# Design review: a minibinder against a PTS EIIB type-4 domain

The target is a PTS EIIB type-4 domain-containing protein from the Terrabacteria group.

Target sequence: MGITVLRCDDRLIHGQCIVKVLNDYKIDYIILVDAFTASNPVMSNIYKMSVPPNVHLDVASAQSAIALIEQAEESSERTLVLVKDPIIALKLQKNCTVLPKALNIGPMSNRKGTKKATYFSYLLDSEAAACEELHAMGIRVYFQQVPGEKEMEWKEAF

Starting binder, 92 residues: SIIIEMLKRDIEEKLTELKGLIERLTILDPPDAEVPKVVAEWREAAKRRLKEAKTEAQFRQLLFELSRFVETGSYVEEDVIVALKKAGLIPN

Computed backbone of the complex, before any changes:
């Protein structure tokens, strides 16, 4: 079983997108990689209350996530690794060899200084640079809002 | 400094936004009623941190933390509203 998908979504866990992701991939376990959330019990609890009761959630920093990802790869559970941006995904891919060689870019909101990549995803220059570096490393970077939708490859969007 | 005064103003605005969000979540009666309570306790601690802060870095860190709470809480509010509409408990 192990790591089913590495996904980027700047809202992390939110409504309609996360439910579709969890159901279509049959996810049992989420590793939410965000240092601020990991260091903040109140924020962590908000996210823990946002997942269905049959799904386990661990919140970790990029450093502490490596052990969780390695343990999850060996388990029978189906695991989603969820990051807020592709810069964190790049850090994980550089330090953790058991991850899938793919990154799903989900919704990325239109924030100050972003450029439109697709109708649902906007990237800062630094985020786009991380995607390009991932691509150069042989990691498949693709845009897909939710499973079942058309996938758009990194080079097609940017 | 002008930068510190701008940061203090931005922090006060975020504290007000968070208060309003806590009140709206409380009225919406989310599945976990503890979330508004613990966020309210954190907000009171943040107000004390504002009074004690001295350096630009302390103000920037507090503003960052407040902004994350307001952002995340707004997504929770959106999700609760969508769920209530789907259940027919509030109008579309």
């Amino acid at each position: 079983m192990g790591i089913t998908v590495l996904r980027c979504d700047d809202r992390l866990i939110h409504g309609q997108c996360i439910v579709k992701v969890l159901n279509d991939y049959k996810i049992d376990y989420i590793i939410l990689v965000d240092a601020f959330t990991a260091s903040n019990p109140v924020m962590s609890n908000i996210y823990k209350m946002s997942v269905p009761p049959n799904v386990h959630l661990d919140v970790a920093s990029a450093q502490s996530a490596i052990a969780l990802i390695e343990q999850a790869e060996e388990s029978s559970e189906r695991t989603l690794v969820l990051v807020k941006d592709p810069i964190i995904a790049l850090k994980l891919q550089k330090n953790c060899t058991v991850l899938p060689k793919a990154l799903n870019i989900g919704p990325m909101s239109n924030r100050k200084g972003t450029k439109k990549a697709t109708y649902f995803s906007y990237l800062l220059d630094s985020e786009a640079a991380a995607c390009e570096e991932l691509h150069a490393m042989g990691i498949r970077v693709y845009f897909q809002q939710v499973p079942g939708e058309k996938e758009m490859e990194w080079k097609e969007a940017f | 400094s002008i930068i510190i005064e701008m940061l203090k103003r931005d922090i006060e605005e975020k504290l007000t936004e968070l208060k309003g969000l806590i009140e709206r979540l409380t009225i919406l009666d989310p599945p976990d009623a503890e979330v508004p309570k613990v966020v309210a306790e954190w907000r009171e601690a943040a107000k004390r941190r504002l009074k004690e802060a001295k350096t630009e870095a302390q103000f920037r860190q507090l503003l960052f933390e407040l902004s994350r709470f307001v952002e995340t809480g707004s997504y929770v509010e959106e999700d609760v509203i969508v769920a209530l509409k789907k259940a027919g408990l509030i109008p579309n």

The target site combines a largely hydrophobic helical surface, including Phe36, Val42, Met43, Ile46, Tyr47 and Met49, with a polar region around Asp10, Arg11, His14, Asp34 and Lys84. The starting binder meets it mainly through helix 3. All structures and binding outcomes here are computed, and none has been measured. Each design makes one replacement in the parent sequence, meaning the best binder up to that point.

## 1. Glu71 to Asp

For the Glu71 to Asp variant, the predicted affinity declines sharply. In the parent sequence, Glu71 on helix 3 forms a salt bridge with target Lys84 while lying near the like-charged target Asp10. Aspartate keeps the charge on a shorter side chain, which might upset that balance of attraction and repulsion. The variant cannot be placed reliably on the target, however, so the cause is uncertain.

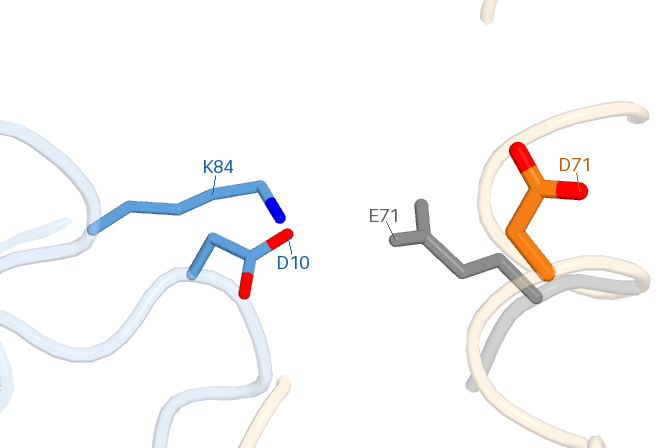
Binder Glu71 to Asp, laid onto the parent's pose near target Asp10 and Lys84, with the old side chain gray, the new one orange and target residues blue. Throughout, dashed lines are the polar contacts of just the one model drawn; the text goes by what most predictions agree on, which may be fewer bonds.

## 2. Arg68 to Ala

The Arg68 to Ala mutant is expected to bind far less avidly than the parent sequence. From helix 3, Arg68 forms a salt bridge with target Asp34, hydrogen bonds to target Thr37 and lies against target Phe36 and Lys84. Alanine retains only the Phe36 contact. Removing a positive charge beside Lys84 apparently does little to offset the lost interactions.

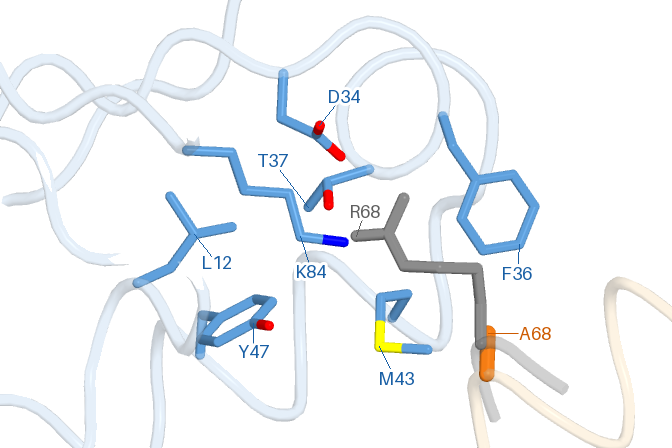
Binder Arg68 to Ala, with target residues including Asp34, Phe36, Thr37 and Lys84.

## 3. Gly73 to Leu

The predicted outcome of Gly73 to Leu for target engagement is a large improvement. Gly73, in helix 3, has no stable contact with the target. Leucine just grazes target Ile46, and binder Asp79 gains a contact with target His14.

These small additions hardly explain so large an effect. Glycine is flexible and a poor helix former, so leucine may also steady the helix that carries most of the interface. Leu73 is carried forward.

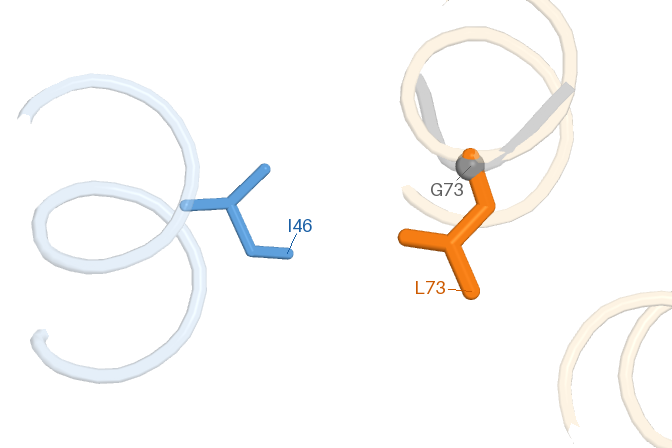
Binder Gly73 to Leu beside target Ile46.

## 4. Glu71 to His

For the Glu71 to His variant, the computed affinity holds about steady. Histidine gives up the salt bridge to target Lys84 and only brushes that residue and target Asp10. It also removes the negative charge near Asp10, so lost attraction and relieved repulsion may roughly cancel. The parent sequence keeps Glu71.

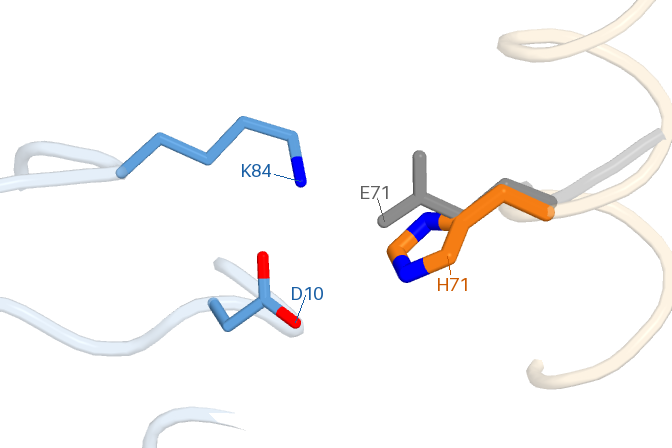
Binder Glu71 to His near target Asp10 and Lys84.

## 5. Arg68 to Ala, with Leu73 present

Made in the Leu73 parent sequence, the Arg68 to Ala mutant is predicted to bind much less avidly. The links to target Asp34, Thr37 and Lys84 disappear again, leaving only target Phe36. Binder Thr72 also loses the hydrogen bond it makes to target Tyr47 in this parent. Whatever Leu73 contributes, it does not appear to make the arginine dispensable.

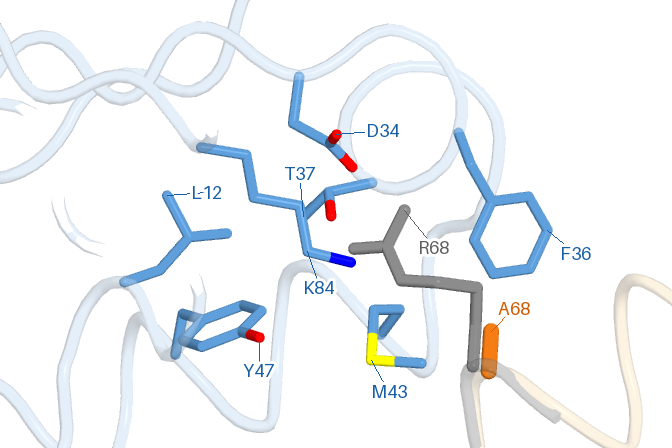
Binder Arg68 to Ala, with target residues including Asp34, Phe36, Thr37 and Tyr47.

## 6. Arg68 to Leu

The modelled outcome of Arg68 to Leu is a loss of binding. Leucine rests against target Phe36 but cannot reproduce the polar bonds to target Asp34 and Thr37. Nearby interactions go too: binder Phe64 leaves Phe36, binder Glu71 loses its salt bridge to target Lys84, and binder Thr72 loses its hydrogen bond to target Tyr47. The penalty is milder than with alanine, which suggests that hydrophobic bulk replaces part of what arginine provides.

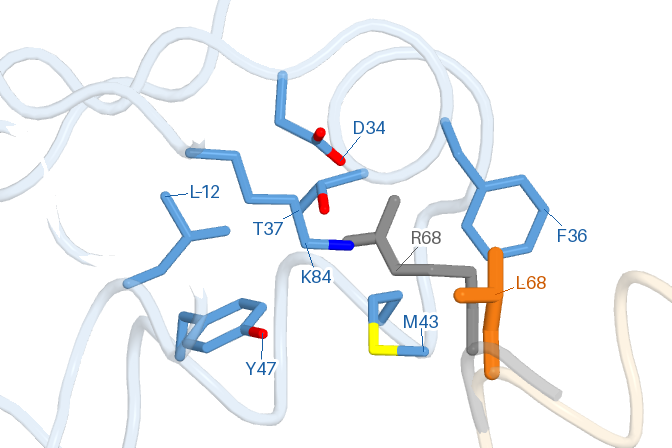
Binder Arg68 to Leu, with target residues including Asp34, Phe36, Thr37 and Lys84.

## 7. Thr72 to Glu

For the Thr72 to Glu variant, the predicted affinity is essentially unchanged. Thr72, on helix 3, sits against target Met43 and Tyr47 and hydrogen bonds to the latter. Glutamate preserves these interactions, reaches target Ile46 and His14, and adds a hydrogen bond to His14. The cost of drawing a charged group out of water may cancel the extra contacts. Thr72 stays.

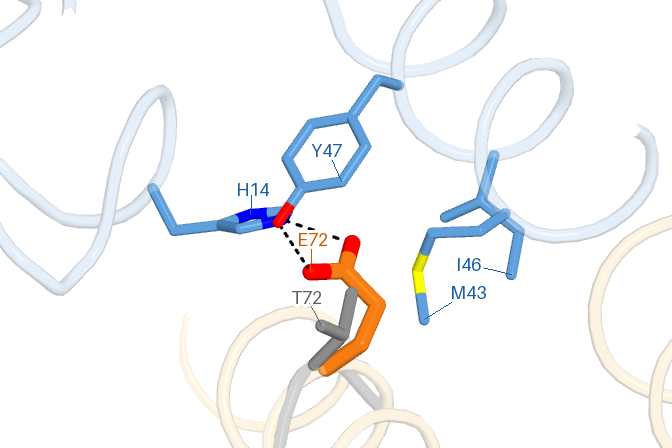
Binder Thr72 to Glu among target His14, Met43, Ile46 and Tyr47.

## 8. Glu65 to Met

The Glu65 to Met mutant is expected to bind much as the parent sequence does. Both side chains lean on target Phe36 from helix 3. The methylene groups of glutamate may already supply all the nonpolar contact this position can use, leaving methionine little to add. The replacement is not kept.

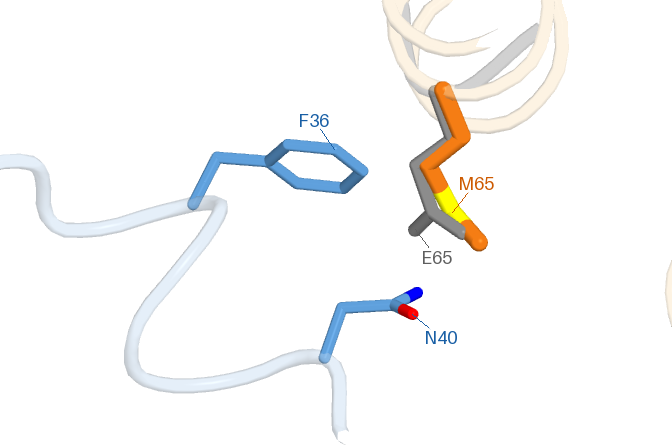
Binder Glu65 to Met near target Phe36 and Asn40.

## 9. Phe69 to His

The computed outcome of Phe69 to His for target engagement is a large loss. Phe69 projects from helix 3 into a patch formed by target Phe36, Asn40, Val42, Met43 and Ile46. Histidine keeps only the Met43 contact. Although it is also aromatic, its smaller, polar ring seems poorly suited to this mostly hydrophobic surface.

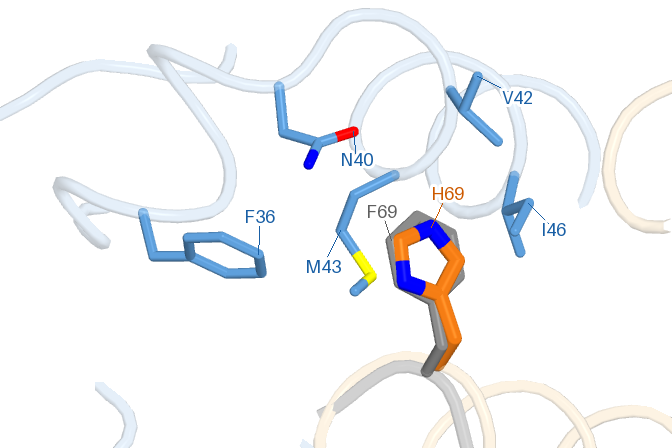
Binder Phe69 to His with target Phe36, Asn40, Val42, Met43 and Ile46.

## 10. Phe69 to Ser

For the Phe69 to Ser variant, the modelled affinity declines. Serine likewise reaches only target Met43, and binder Arg68 loses its hydrogen bond to target Thr37. Both replacements at this position point to a need for broad nonpolar coverage. Serine costs less than histidine despite being smaller, a difference the contacts do not explain.

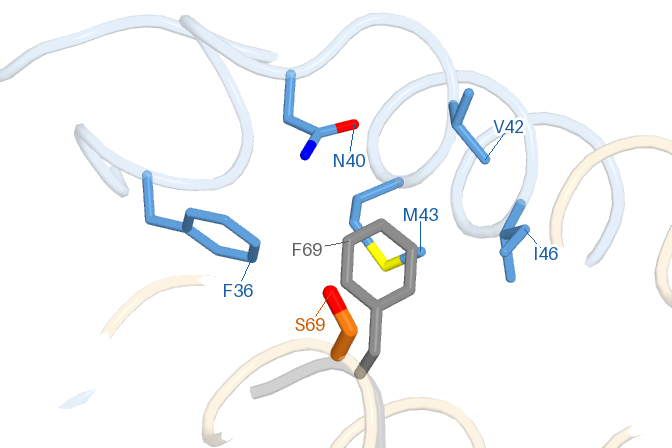
Binder Phe69 to Ser with target Phe36, Asn40, Val42, Met43 and Ile46.

## 11. Glu71 to Asn

The Glu71 to Asn mutant is predicted to bind about as avidly as the parent sequence. Asparagine makes no lasting target contact, so both the salt bridge to target Lys84 and the repulsion from target Asp10 are gone. Elsewhere, binder Pro31, Val39 and Leu73 settle against target Met49, Val42 and Ile46, respectively, without a net benefit. Together with the histidine result, this suggests that the salt bridge is optional in this parent. Glu71 is retained.

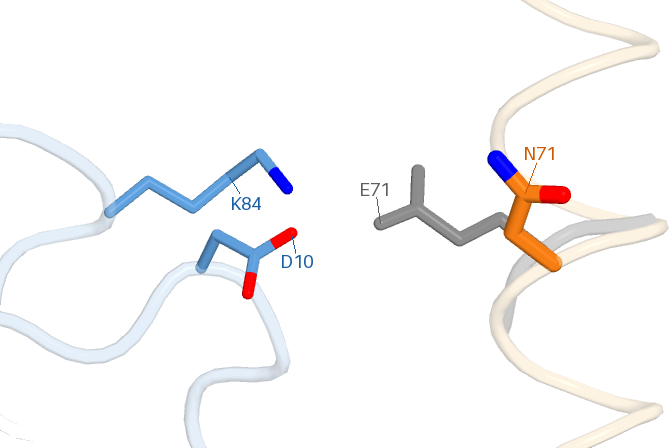
Binder Glu71 to Asn near target Asp10 and Lys84.

## 12. Phe64 to Lys

The expected outcome of Phe64 to Lys is weaker engagement of the target. Phe64, on helix 3, lies against target Phe36, whereas lysine finds no consistent partner. Binder Phe69 also loses touch with Phe36, and the hydrogen bond from binder Thr72 to target Tyr47 is lost. The ring of Phe64 may therefore help seat the neighboring residues as well as making its own contact.

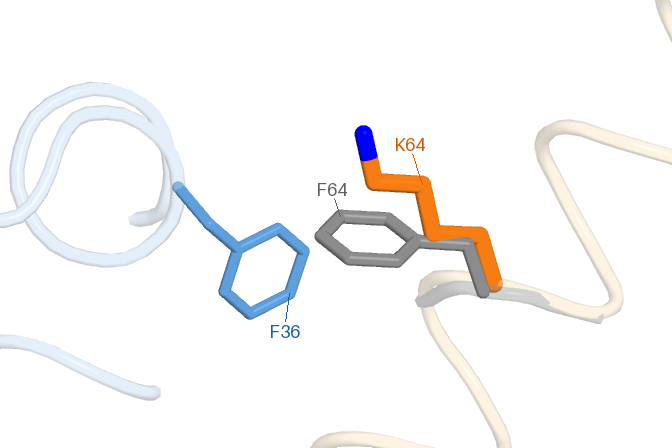
Binder Phe64 to Lys beside target Phe36.

## 13. Val38 to Gln

For the Val38 to Gln variant, the predicted affinity improves. Val38, on helix 2, makes a nonpolar contact with target Val42. Glutamine is longer and ends in an amide, and it forms a hydrogen bond with target Asn45. The gain plausibly comes from giving a partner to this polar residue beside the hydrophobic patch. Gln38 joins Leu73 in the parent sequence.

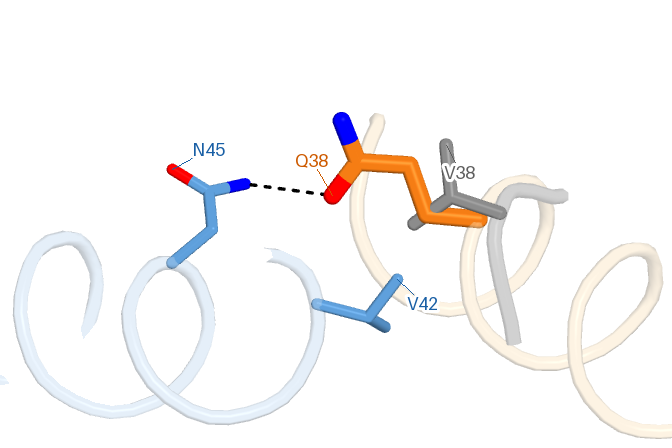
Binder Val38 to Gln near target Val42 and Asn45.

## 14. Glu78 to Asp

The Glu78 to Asp mutant is computed to bind about as well as the parent sequence. Glu78, on helix 3, forms a salt bridge with target Arg11, which the shorter aspartate scarcely reaches. That ion pair seems to contribute little, perhaps because water competes well for both charges. Glu78 stays.

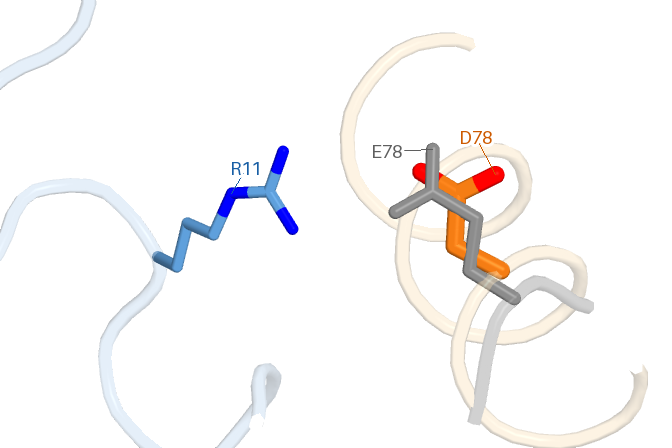
Binder Glu78 to Asp beside target Arg11.

## 15. Thr72 to Val

The predicted outcome of Thr72 to Val is no appreciable change in binding. Valine has nearly the shape of threonine, with a methyl in place of the hydroxyl. It loses the hydrogen bond to target Tyr47, still touches that residue and target Met43, and adds target Ile46. Either the hydrogen bond is worth little or the added nonpolar contact makes up for it. The parent sequence keeps Thr72.

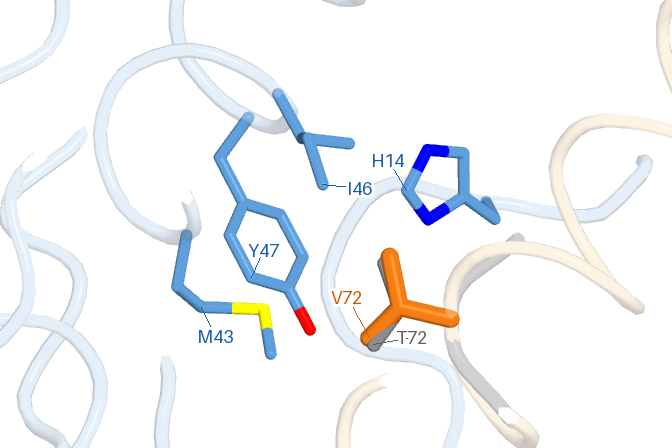
Binder Thr72 to Val among target His14, Met43, Ile46 and Tyr47.

## 16. Pro36 to Tyr

For the Pro36 to Tyr variant, the modelled affinity improves. Pro36, on helix 2, has no persistent contact with the target, while tyrosine lies against target Met49. Binder Asp32 regains the Met49 contact it has in the starting design, and binder Val35 and Val39 pick up target Asn45 and Val42, respectively.

Aromatic rings pair well with methionine, and removing proline may also let helix 2 adjust toward the target. This design does not separate the two effects. Tyr36 is carried forward.

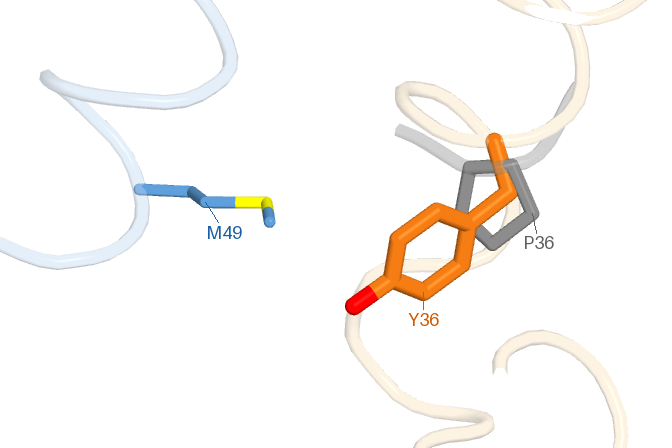
Binder Pro36 to Tyr beside target Met49.

## The resulting binder

The best design combines Gly73 to Leu, Val38 to Gln and Pro36 to Tyr. It is predicted to bind far better than the starting binder, and its interface is modelled with confidence.

Final sequence: SIIIEMLKRDIEEKLTELKGLIERLTILDPPDAEVYKQVAEWREAAKRRLKEAKTEAQFRQLLFELSRFVETLSYVEEDVIVALKKAGLIPN

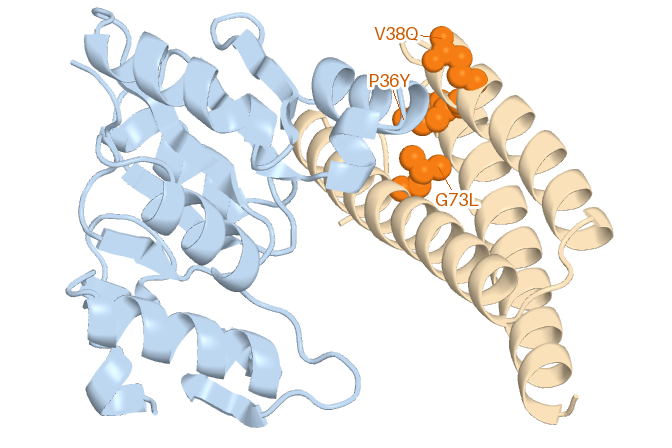
The final complex, with the target pale blue, the binder pale orange and the changed binder side chains Tyr36, Gln38 and Leu73 as orange spheres.

## What this target wants from a binder

The predictions favor an interface anchored by binder Arg68 and Phe69 and supported by Phe64. Position 68 calls for a long, positive side chain that can lie along target Phe36 while bonding to target Asp34 and Thr37. Position 69 is best served by a nonpolar ring spanning the patch around target Val42, Met43 and Ile46, and position 64 by another ring against target Phe36.

Around those anchors, the predictions favor leucine at binder position 73 near target Ile46, a hydrogen-bonding glutamine at 38 for target Asn45, and an aromatic tyrosine at 36 for target Met49. Binder positions 65, 72 and 78 tolerate the replacements tried, and 71 accepts histidine or asparagine, so gaining or losing a polar bond there need not change predicted affinity.

The predictions argue against alanine or leucine at binder position 68, smaller polar residues at 69, lysine at 64 and glycine at 73. Aspartate at 71 is also disfavored, although that rests on an uncertain structure of a design lacking Leu73.